Scientist: The binder covers a helical patch and the neighboring strands of an Lrp/AsnC family transcriptional regulator. It is an antibody Fv, numbered sequentially along each chain.

The target is: MQSGNDSRMRAFILVHARPGKASGLAEQIRKIRGITAADAVTGDYDIIAVCEVADVKALGDLILDGLHRVEGIDKTSTCIVVG

The starting binder is: VH: QVQLQQSGPRLVRPSQTLSLTCAISGDSISTQYGSWSWIRQSPSRGLEWLGRTFYFLQWLNYYAVSVKSRITVNPDTSRNQFTLQLNSVTPEDTALYYCARSVVFDRPRPGFDYWGQGTLVTVSS VL: QSALTQPASVSGSPGQSITISCTGTSSDIGGYNFVSWYQQHPDKAPKVLLYDVSKRASGVSSRFSGSKSGNTASLTISGLQAEDQADYHCSSFAEGNRFVFGGGTKLTVL

Predicted complex (target, then binder):
């Protein structure tokens, strides 16, 4: 019996790509466990990803071990859903 | 402007607990994306990262595999400091101990950009 | 032992260039672009020279440069000067949200 869905955290991760590195980045990000969506966007960021994870530590691990492995990411900003 | 000031005993007996403190000035231990590490240095092993604590909605701790069964790094927000506790020490834990700051989640990352002055700890009978 | 492998020592004459290697695995240098290099003079704490593989820390001379290929990172010092004589350490972010260091390299300026 899974109980994780009732207590999961949702977050939006705003991604800046390195110059010339944005192509295909959303597809790579979508492959990361815990990412439920990733889309190239207009504006000040290149990609917005959505994630669902069990808790704060899992979010930190997703960002540090997951996203930081992806070639082409310059920096990220994380917005946690609170309402 | 950021300064890390270390304190703690320099002689510890085998099997006892090594305890060191790193006081922070010019920055807050809870600063956004700040990460607070302990690193040691010996002639035989060079520099060795031991562990860190940082605040991301809650305090998160990460430790080197080699010491994870014996180490604790604790933040003390009221005193703006953090501590190292290394249990069950042996003479192989004799080293020059440093505290250091780094940054997580943000880019660019300047590495360990601020270091304490170092504390030479001898583990001996 | 250290997780990253560096040569124990290197030497060069004033004005020459030298390169110090730092070899790890796909779990550290190969998997992330977070290599840092530190210079350490006797009785001093390490000082960051380079981060993110190739970016120079504030105030660091352009004589210092960095790169990586696969699992190996390199520090190059051009135009060697006597004050460059020091120990040099590499570091990388590693899987499991950890950091690893090399064993260190003693640079002698002849």
């Amino acid at each position: 019996m899974q109980s994780g869905n009732d207590s999961r955290m949702r977050a939006f991760i705003l991604v800046h790509a390195r110059p010339g590195k944005a192509s295909g980045l959303a597809e790579q990000i979508r492959k990361i466990r815990g990412i439920t969506a990733a889309d190239a966007v207009t504006g000040d960021y290149d990609i917005i990803a959505v994630c669902e994870v069990a808790d704060v530590k899992a979010l930190g691990d997703l960002i540090l071990d997951g996203l930081h492995r992806v070639e082409g990411i310059d920096k990220t900003s994380t917005c946690i859903v609170v309402g | 402007q950021v300064q890390l000031q270390q304190s703690g005993p320099r002689l510890v007996r085998p099997s006892q607990t090594l305890s060191l403190t790193c006081a922070i000035s010019g920055d807050s231990i809870s600063t956004q994306y700040g990460s607070w590490s302990w690193i040691r240095q010996s002639p035989s092993r060079g520099l060795e990262w031991l562990g860190r604590t940082f605040y991301f909605l809650q305090w998160l701790n990460y430790y080197a595999v080699s010491v994870k069964s014996r180490i604790t790094v604790n933040p003390d927000t009221s005193r703006n400091q953090f501590t190292l506790q290394l249990n069950s020490v042996t003479p192989e834990d004799t080293a020059l101990y440093y505290c250091a700051r780094s940054v997580v989640f943000d880019r660019p990352r300047p590495g360990f950009d601020y270091w304490g002055q170092g504390t030479l700890v001898t583990v001996s009978s | 032992q250290s997780a990253l492998t560096q040569p124990a020592s290197v030497s060069g004459s004033p004005g020459q260039s030298i390169t110090i290697s730092c070899t790890g695995t796909s779990s550290d240098i190969g998997g992330y672009n977070f290599v840092s290099w530190y210079q350490q003079h006797p009785d001093k704490a390490p000082k960051v020279l380079l981060y993110d593989v190739s970016k120079r820390a504030s105030g660091v001379s352009s004589r210092f440069s960095g790169s990586k290929s696969g699992n190996t990172a390199s520090l190059t010092i051009s135009g060697l000067q006597a004050e460059d004589q020091a120990d040099y350490h590499c570091s990388s972010f590693a899987e499991g949200n950890r950091f690893v260091f090399g064993g260190g390299t003693k640079l002698t300026v002849l």

Colleague: All the structures and binding effects here come from computation rather than measurement.

Scientist: What comes of heavy-chain Thr31Ser, Leu57His and Asp106Glu? Only Leu57 has steady contacts, against target Val56 and Ile80.

Colleague: Predicted binding is improved, and this design becomes the baseline. His57 keeps Ile80 and hydrogen-bonds to the target's Thr78 backbone, Glu106 reaches target Lys75, and Ser31 makes no steady contact. Heavy-chain Phe105 also pairs its backbone with target Thr76. Better engagement of the strands probably helps, though no single mutation can take the credit.

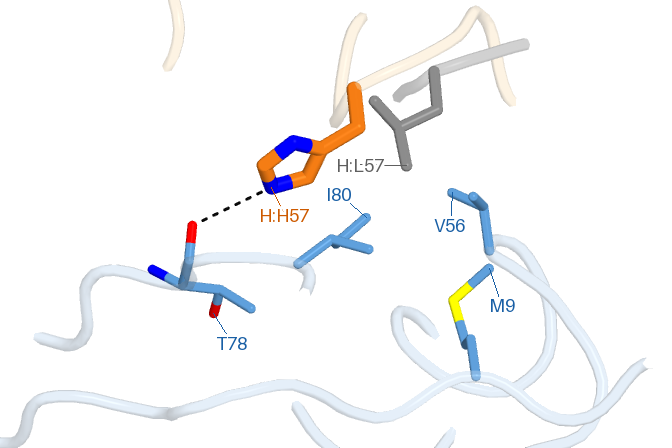
Heavy-chain Leu57His, with the old side chain gray, the new one orange, and target residues including Val56, Thr78 and Ile80 blue. In every panel, a dashed line is a polar contact in that particular model; the text follows the consensus of the predictions, so the two can differ.

Scientist: Light-chain Phe34 rests against target His68. What about Phe34Arg?

Colleague: The modelled interaction gets weaker. Arginine only grazes His68, and the heavy chain loses its backbone pairing with target Asp74 and Thr76. A long, positive side chain may fit poorly near target Arg69.

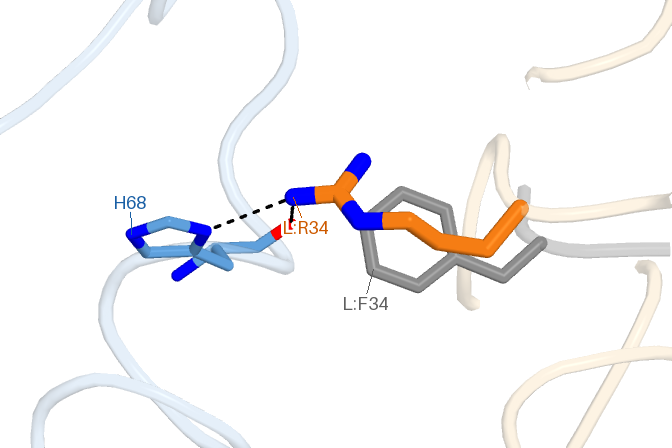
Light-chain Phe34Arg beside target His68.

Scientist: And heavy-chain Phe105Tyr and Arg107Ser with light-chain Gly31Glu? On the target, Phe105 contacts Ile63, Leu64 and Thr76, Arg107 bonds to the Ile73 and Asp74 backbone near Arg18, and Gly31 brushes Arg69.

Colleague: The calculation disfavors them. Tyr105 keeps the old contacts, while Glu31 has no steady partner. Ser107 replaces the like-charge approach to Arg18 with a hydrogen bond but loses the Ile73 bond. Relieving that repulsion apparently does not cover the combined costs.

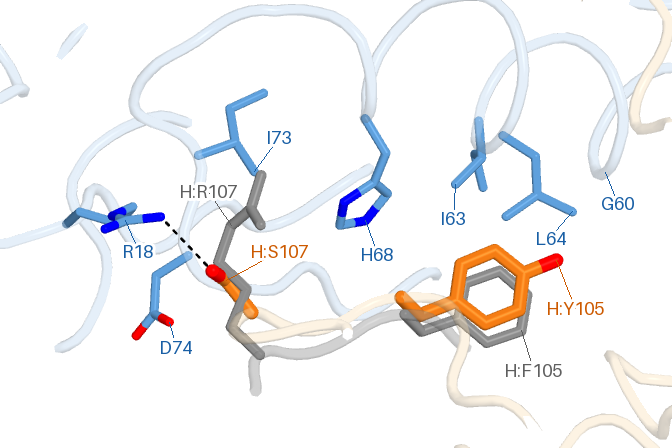
Heavy-chain Phe105Tyr and Arg107Ser with target Arg18, Ile63, Leu64, Ile73 and Asp74.

Scientist: Take heavy-chain Phe56Leu and Leu60Trp with light-chain Asn97Gln. Phe56 lies against target Leu59, Gly60, Ile63 and Thr78, Leu60 against target Lys57, and Asn97 contacts target Asp61, Leu64 and Asp65.

Colleague: Predicted binding is sharply reduced. The binder has no reliable placement, so contacts cannot show which mutation is responsible.

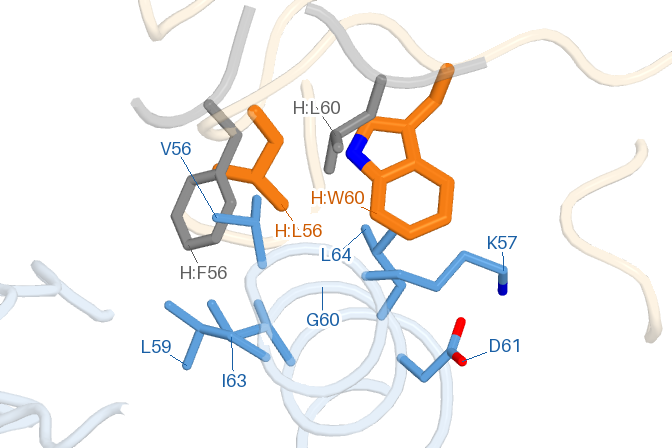
Heavy-chain Phe56Leu and Leu60Trp with target Lys57, Leu59, Gly60 and Ile63.

Scientist: What does heavy-chain Leu60Val do alone, at that contact with target Lys57?

Colleague: This design is predicted to bind more weakly. Valine only skims target Val56 and Lys57. Being one carbon shorter, it probably lacks the reach to lie along the lysine's hydrocarbon stem.

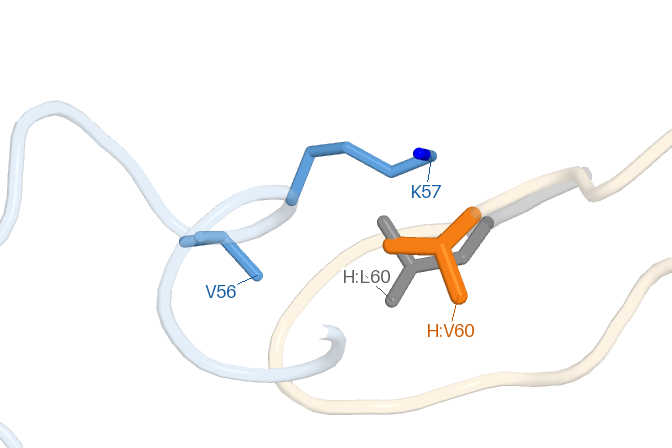
Heavy-chain Leu60Val beside target Val56 and Lys57.

Scientist: Consider heavy-chain Arg52Trp, Phe54Trp and His57Gln. Arg52 grazes target Leu64, Phe54 sits against it, and His57 contacts target Thr78 and Ile80.

Colleague: They are predicted to destabilize the complex greatly. Both tryptophans meet Leu64, but heavy-chain Phe105 loses that residue and its bond to target Thr76. Gln57 touches target Val56 and Ile80 without bonding to Thr78. The large rings may crowd out a useful neighbor.

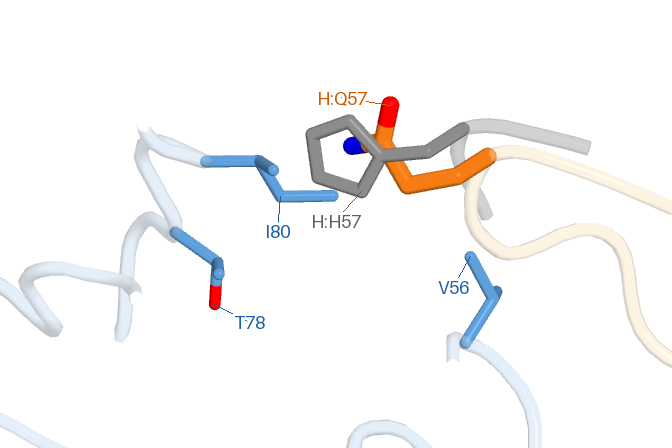
Heavy-chain His57Gln with target Val56, Thr78 and Ile80.

Scientist: How about heavy-chain Arg52Glu and Arg107Asp with light-chain Asn33Gly? Arg107 bonds to target Ile73 and Asp74, while Arg52 and Asn33 just brush target Leu64 and Glu71, respectively.

Colleague: The modelled interaction gets much weaker, with no dependable pose to explain why. An acid near target Arg18 looks complementary, but any benefit fails to carry this combination.

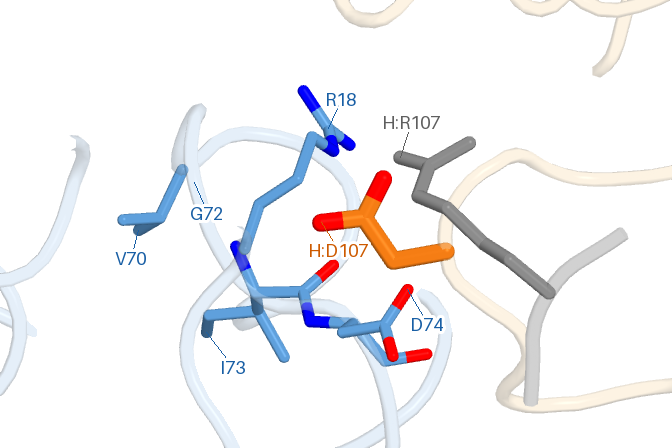
Heavy-chain Arg107Asp, overlaid on the baseline pose, with target Arg18, Ile73 and Asp74.

Scientist: Light-chain Asn97 hydrogen-bonds to target Asp61 and Asp65 and touches Leu64. What happens with Asn97His?

Colleague: Predicted binding is reduced. Histidine keeps Asp61 and Leu64, but its backbone no longer bonds to Asp65. Heavy-chain backbone pairing with target Asp74 and Thr76 also goes, suggesting that the ring shifts how the binder sits.

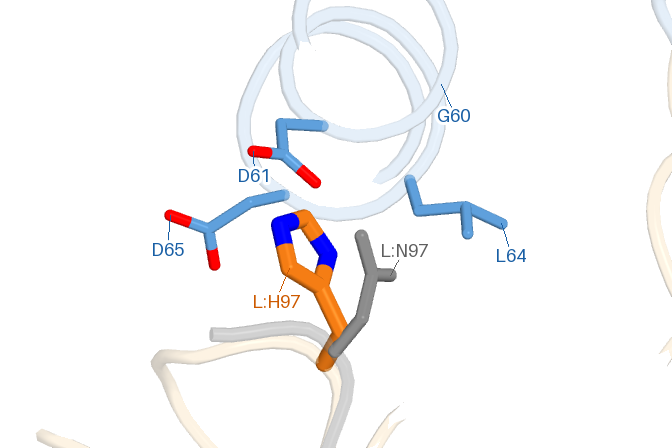
Light-chain Asn97His with target Asp61, Leu64 and Asp65.

Scientist: And heavy-chain Phe54Leu, where the ring lies against target Leu64?

Colleague: That design is predicted to bind more tightly and becomes the baseline. Leucine still meets Leu64. Heavy-chain Arg109 gains a bond to the target's His68 backbone, and light-chain Phe34 and Phe93 engage target Arg69, although light-chain Tyr32 loses its bond there and Phe93 leaves Leu64. A smaller hydrophobic group may let the surrounding loops settle better.

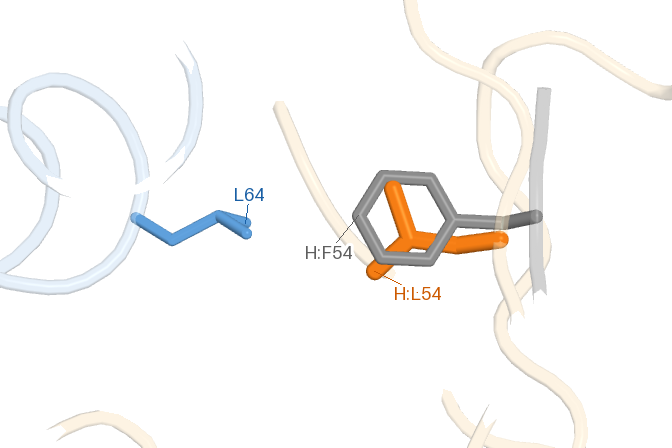
Heavy-chain Phe54Leu beside target Leu64.

Scientist: What about heavy-chain Phe105Gly and Glu106Asp? Phe105 covers target Ile63 and Leu64 and pairs with Thr76, while Glu106 leans on target Lys75.

Colleague: The pair is disfavored by the calculation. Gly105 scarcely reaches target Leu64 and His68, and heavy-chain His57 loses its bond to target Thr78. Asp106 keeps Lys75 and bonds to the Thr76 backbone, but new polar contacts probably cannot replace the ring's hydrophobic packing.

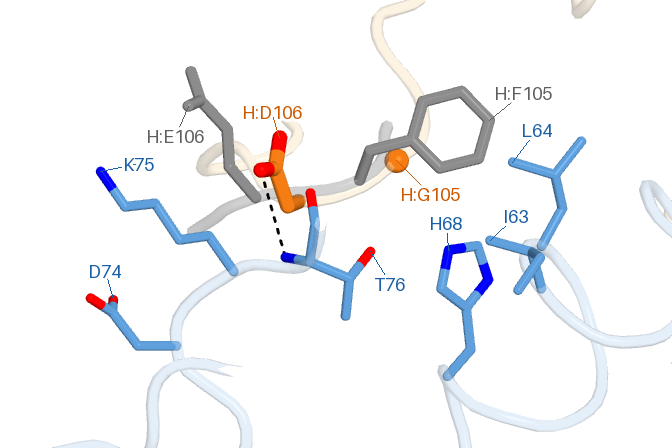
Heavy-chain Phe105Gly and Glu106Asp with target Ile63, Leu64, Lys75 and Thr76.

Scientist: Suppose heavy-chain Leu60Tyr and Arg109Phe come with light-chain Glu95Met. On the target, Leu60 touches Lys57, Arg109 hydrogen-bonds to His68, and Glu95 grazes Asp65 and Arg69.

Colleague: The design is predicted to bind far more weakly, and its placement is uncertain. A phenylalanine side chain cannot donate arginine's hydrogen bonds, which is one possible cause.

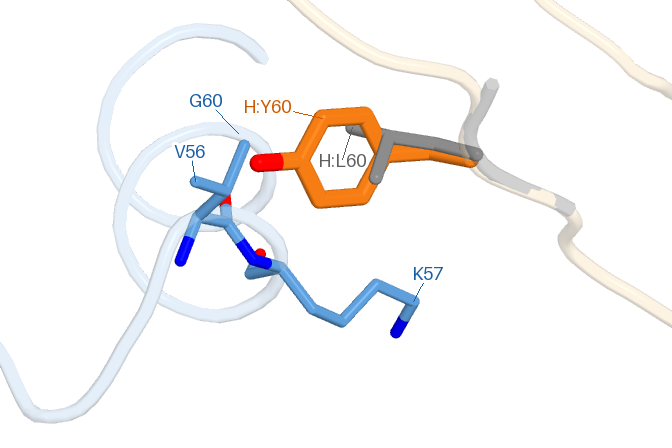
Heavy-chain Leu60Tyr, overlaid on the baseline pose, with target Val56, Lys57 and Gly60.

Scientist: How does heavy-chain His57Leu fare with light-chain Phe93Tyr and Asn97Thr? His57 contacts target Thr78 and Ile80, Phe93 engages target Arg69, and Asn97 now rests on target Asp65.

Colleague: The modelled interaction gets weaker, despite new hydrogen bonds from Tyr93 to target Leu64 and from Thr97 to Asp65. Leu57 touches target Val56 and Ile80 but gives up the Thr78 bond. That fits a useful role for histidine without isolating it.

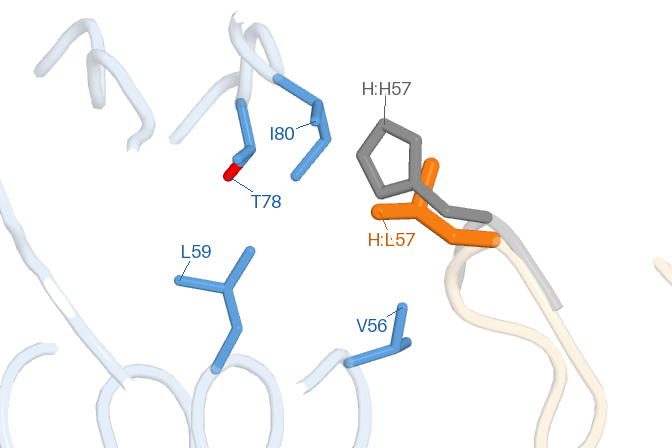
Heavy-chain His57Leu with target Val56, Thr78 and Ile80.

Scientist: Heavy-chain Gln32 has no steady target contact. What does Gln32Lys do?

Colleague: Predicted binding is essentially unchanged, so the baseline stays. Lysine finds no steady partner either, although neighboring heavy-chain Tyr33 now touches target Lys75.

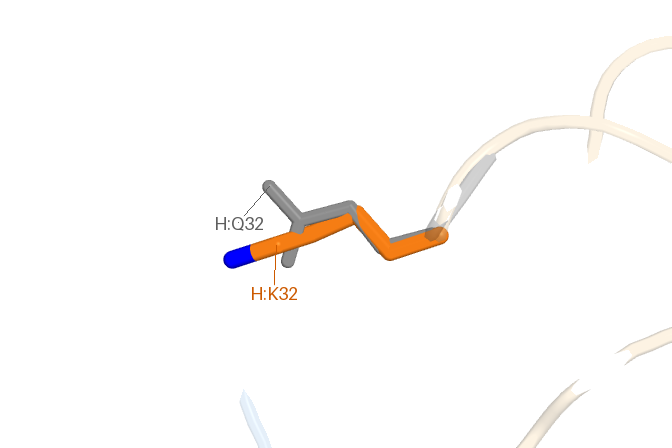
Heavy-chain Gln32Lys, with no target residue close enough to draw.

Scientist: And heavy-chain Phe56Glu with light-chain Gly96Ala? Phe56 covers target Leu59, Gly60 and Thr78, and the Gly96 backbone bonds to target Asp65.

Colleague: The calculation strongly disfavors this design and gives no trustworthy pose. Burying a charge on a largely nonpolar patch could be costly, as could restricting a flexible glycine.

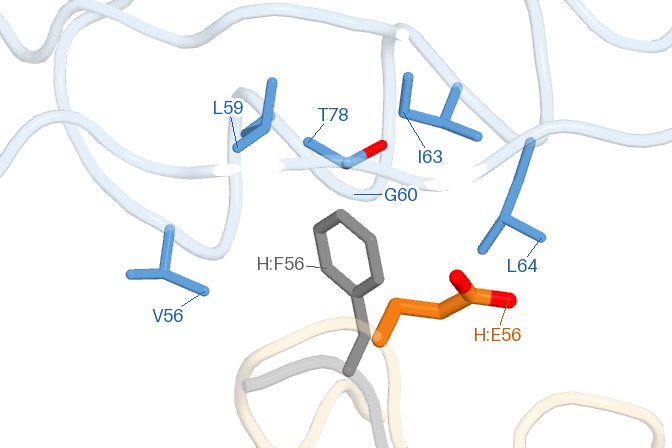
Heavy-chain Phe56Glu, overlaid on the baseline pose, with target Leu59, Gly60 and Thr78.

Scientist: What about heavy-chain Gln32Lys with light-chain Phe34Ala? Gln32 lacks a steady partner, and Phe34 now lies against target Arg69.

Colleague: The modelled interaction gets stronger, and both mutations are kept. Lys32 still has no steady contact, and Ala34 only brushes Arg69. Since Gln32Lys alone is about neutral, alanine is the likely contributor. The contacts do not explain the gain, though a preference for less bulk would also fit the Phe34Arg result.

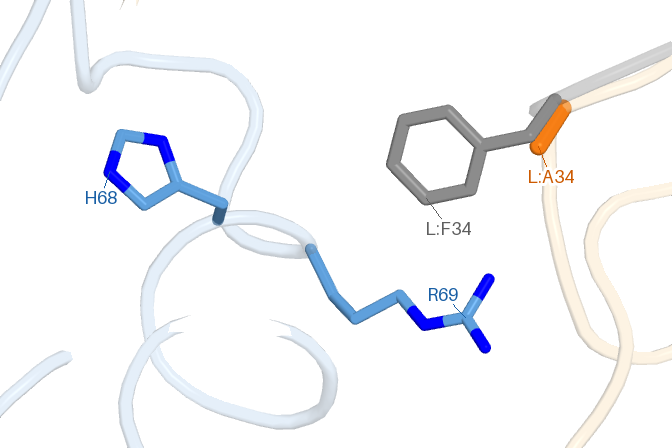
Light-chain Phe34Ala beside target His68 and Arg69.

Scientist: Which design is best overall?

Colleague: That one, carrying heavy-chain Thr31Ser, Gln32Lys, Phe54Leu, Leu57His and Asp106Glu with light-chain Phe34Ala. Its interface is confidently modelled, and it is predicted to bind far more tightly than the start.

Its sequence is: VH: QVQLQQSGPRLVRPSQTLSLTCAISGDSISSKYGSWSWIRQSPSRGLEWLGRTLYFHQWLNYYAVSVKSRITVNPDTSRNQFTLQLNSVTPEDTALYYCARSVVFERPRPGFDYWGQGTLVTVSS VL: QSALTQPASVSGSPGQSITISCTGTSSDIGGYNAVSWYQQHPDKAPKVLLYDVSKRASGVSSRFSGSKSGNTASLTISGLQAEDQADYHCSSFAEGNRFVFGGGTKLTVL

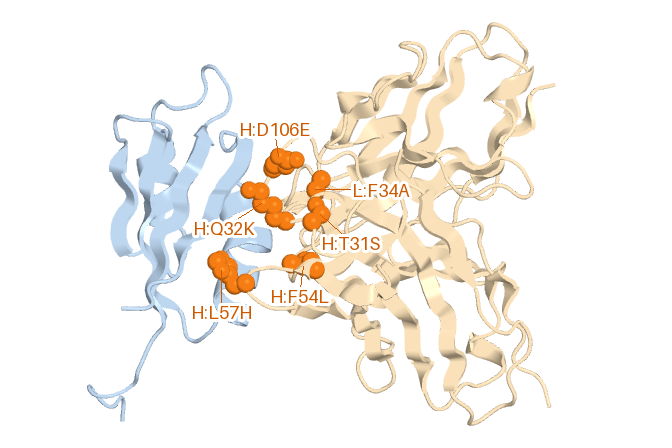
The final complex, with the target pale blue, the binder pale orange, and side chains that differ from the start as orange spheres.

Scientist: So what does this target want from a binder?

Colleague: The predictions favor hydrophobic cover on its helical patch: heavy-chain Phe56 over target Leu59 and Gly60, heavy-chain Phe105 over target Ile63 and Leu64, and a leucine at heavy-chain 60 to reach target Lys57.

They also favor hydrogen bonds to the target's exposed backbone, from heavy-chain His57, Phe105, Arg107 and Arg109 to Thr78, Thr76, Asp74 and His68, respectively. Compact light-chain Gly96 and Asn97 meet target Asp65, while light-chain Tyr32 and Phe93 lie against target Arg69.

Less bulk appears preferable at heavy-chain 54 and light-chain 34. The single mutations argue against valine at heavy-chain 60, arginine at light-chain 34 and histidine at light-chain 97. Less certainly, the combinations argue against crowding target Leu64 with tryptophans, removing the rings at heavy-chain 56 and 105, or replacing the arginines at heavy-chain 107 and 109.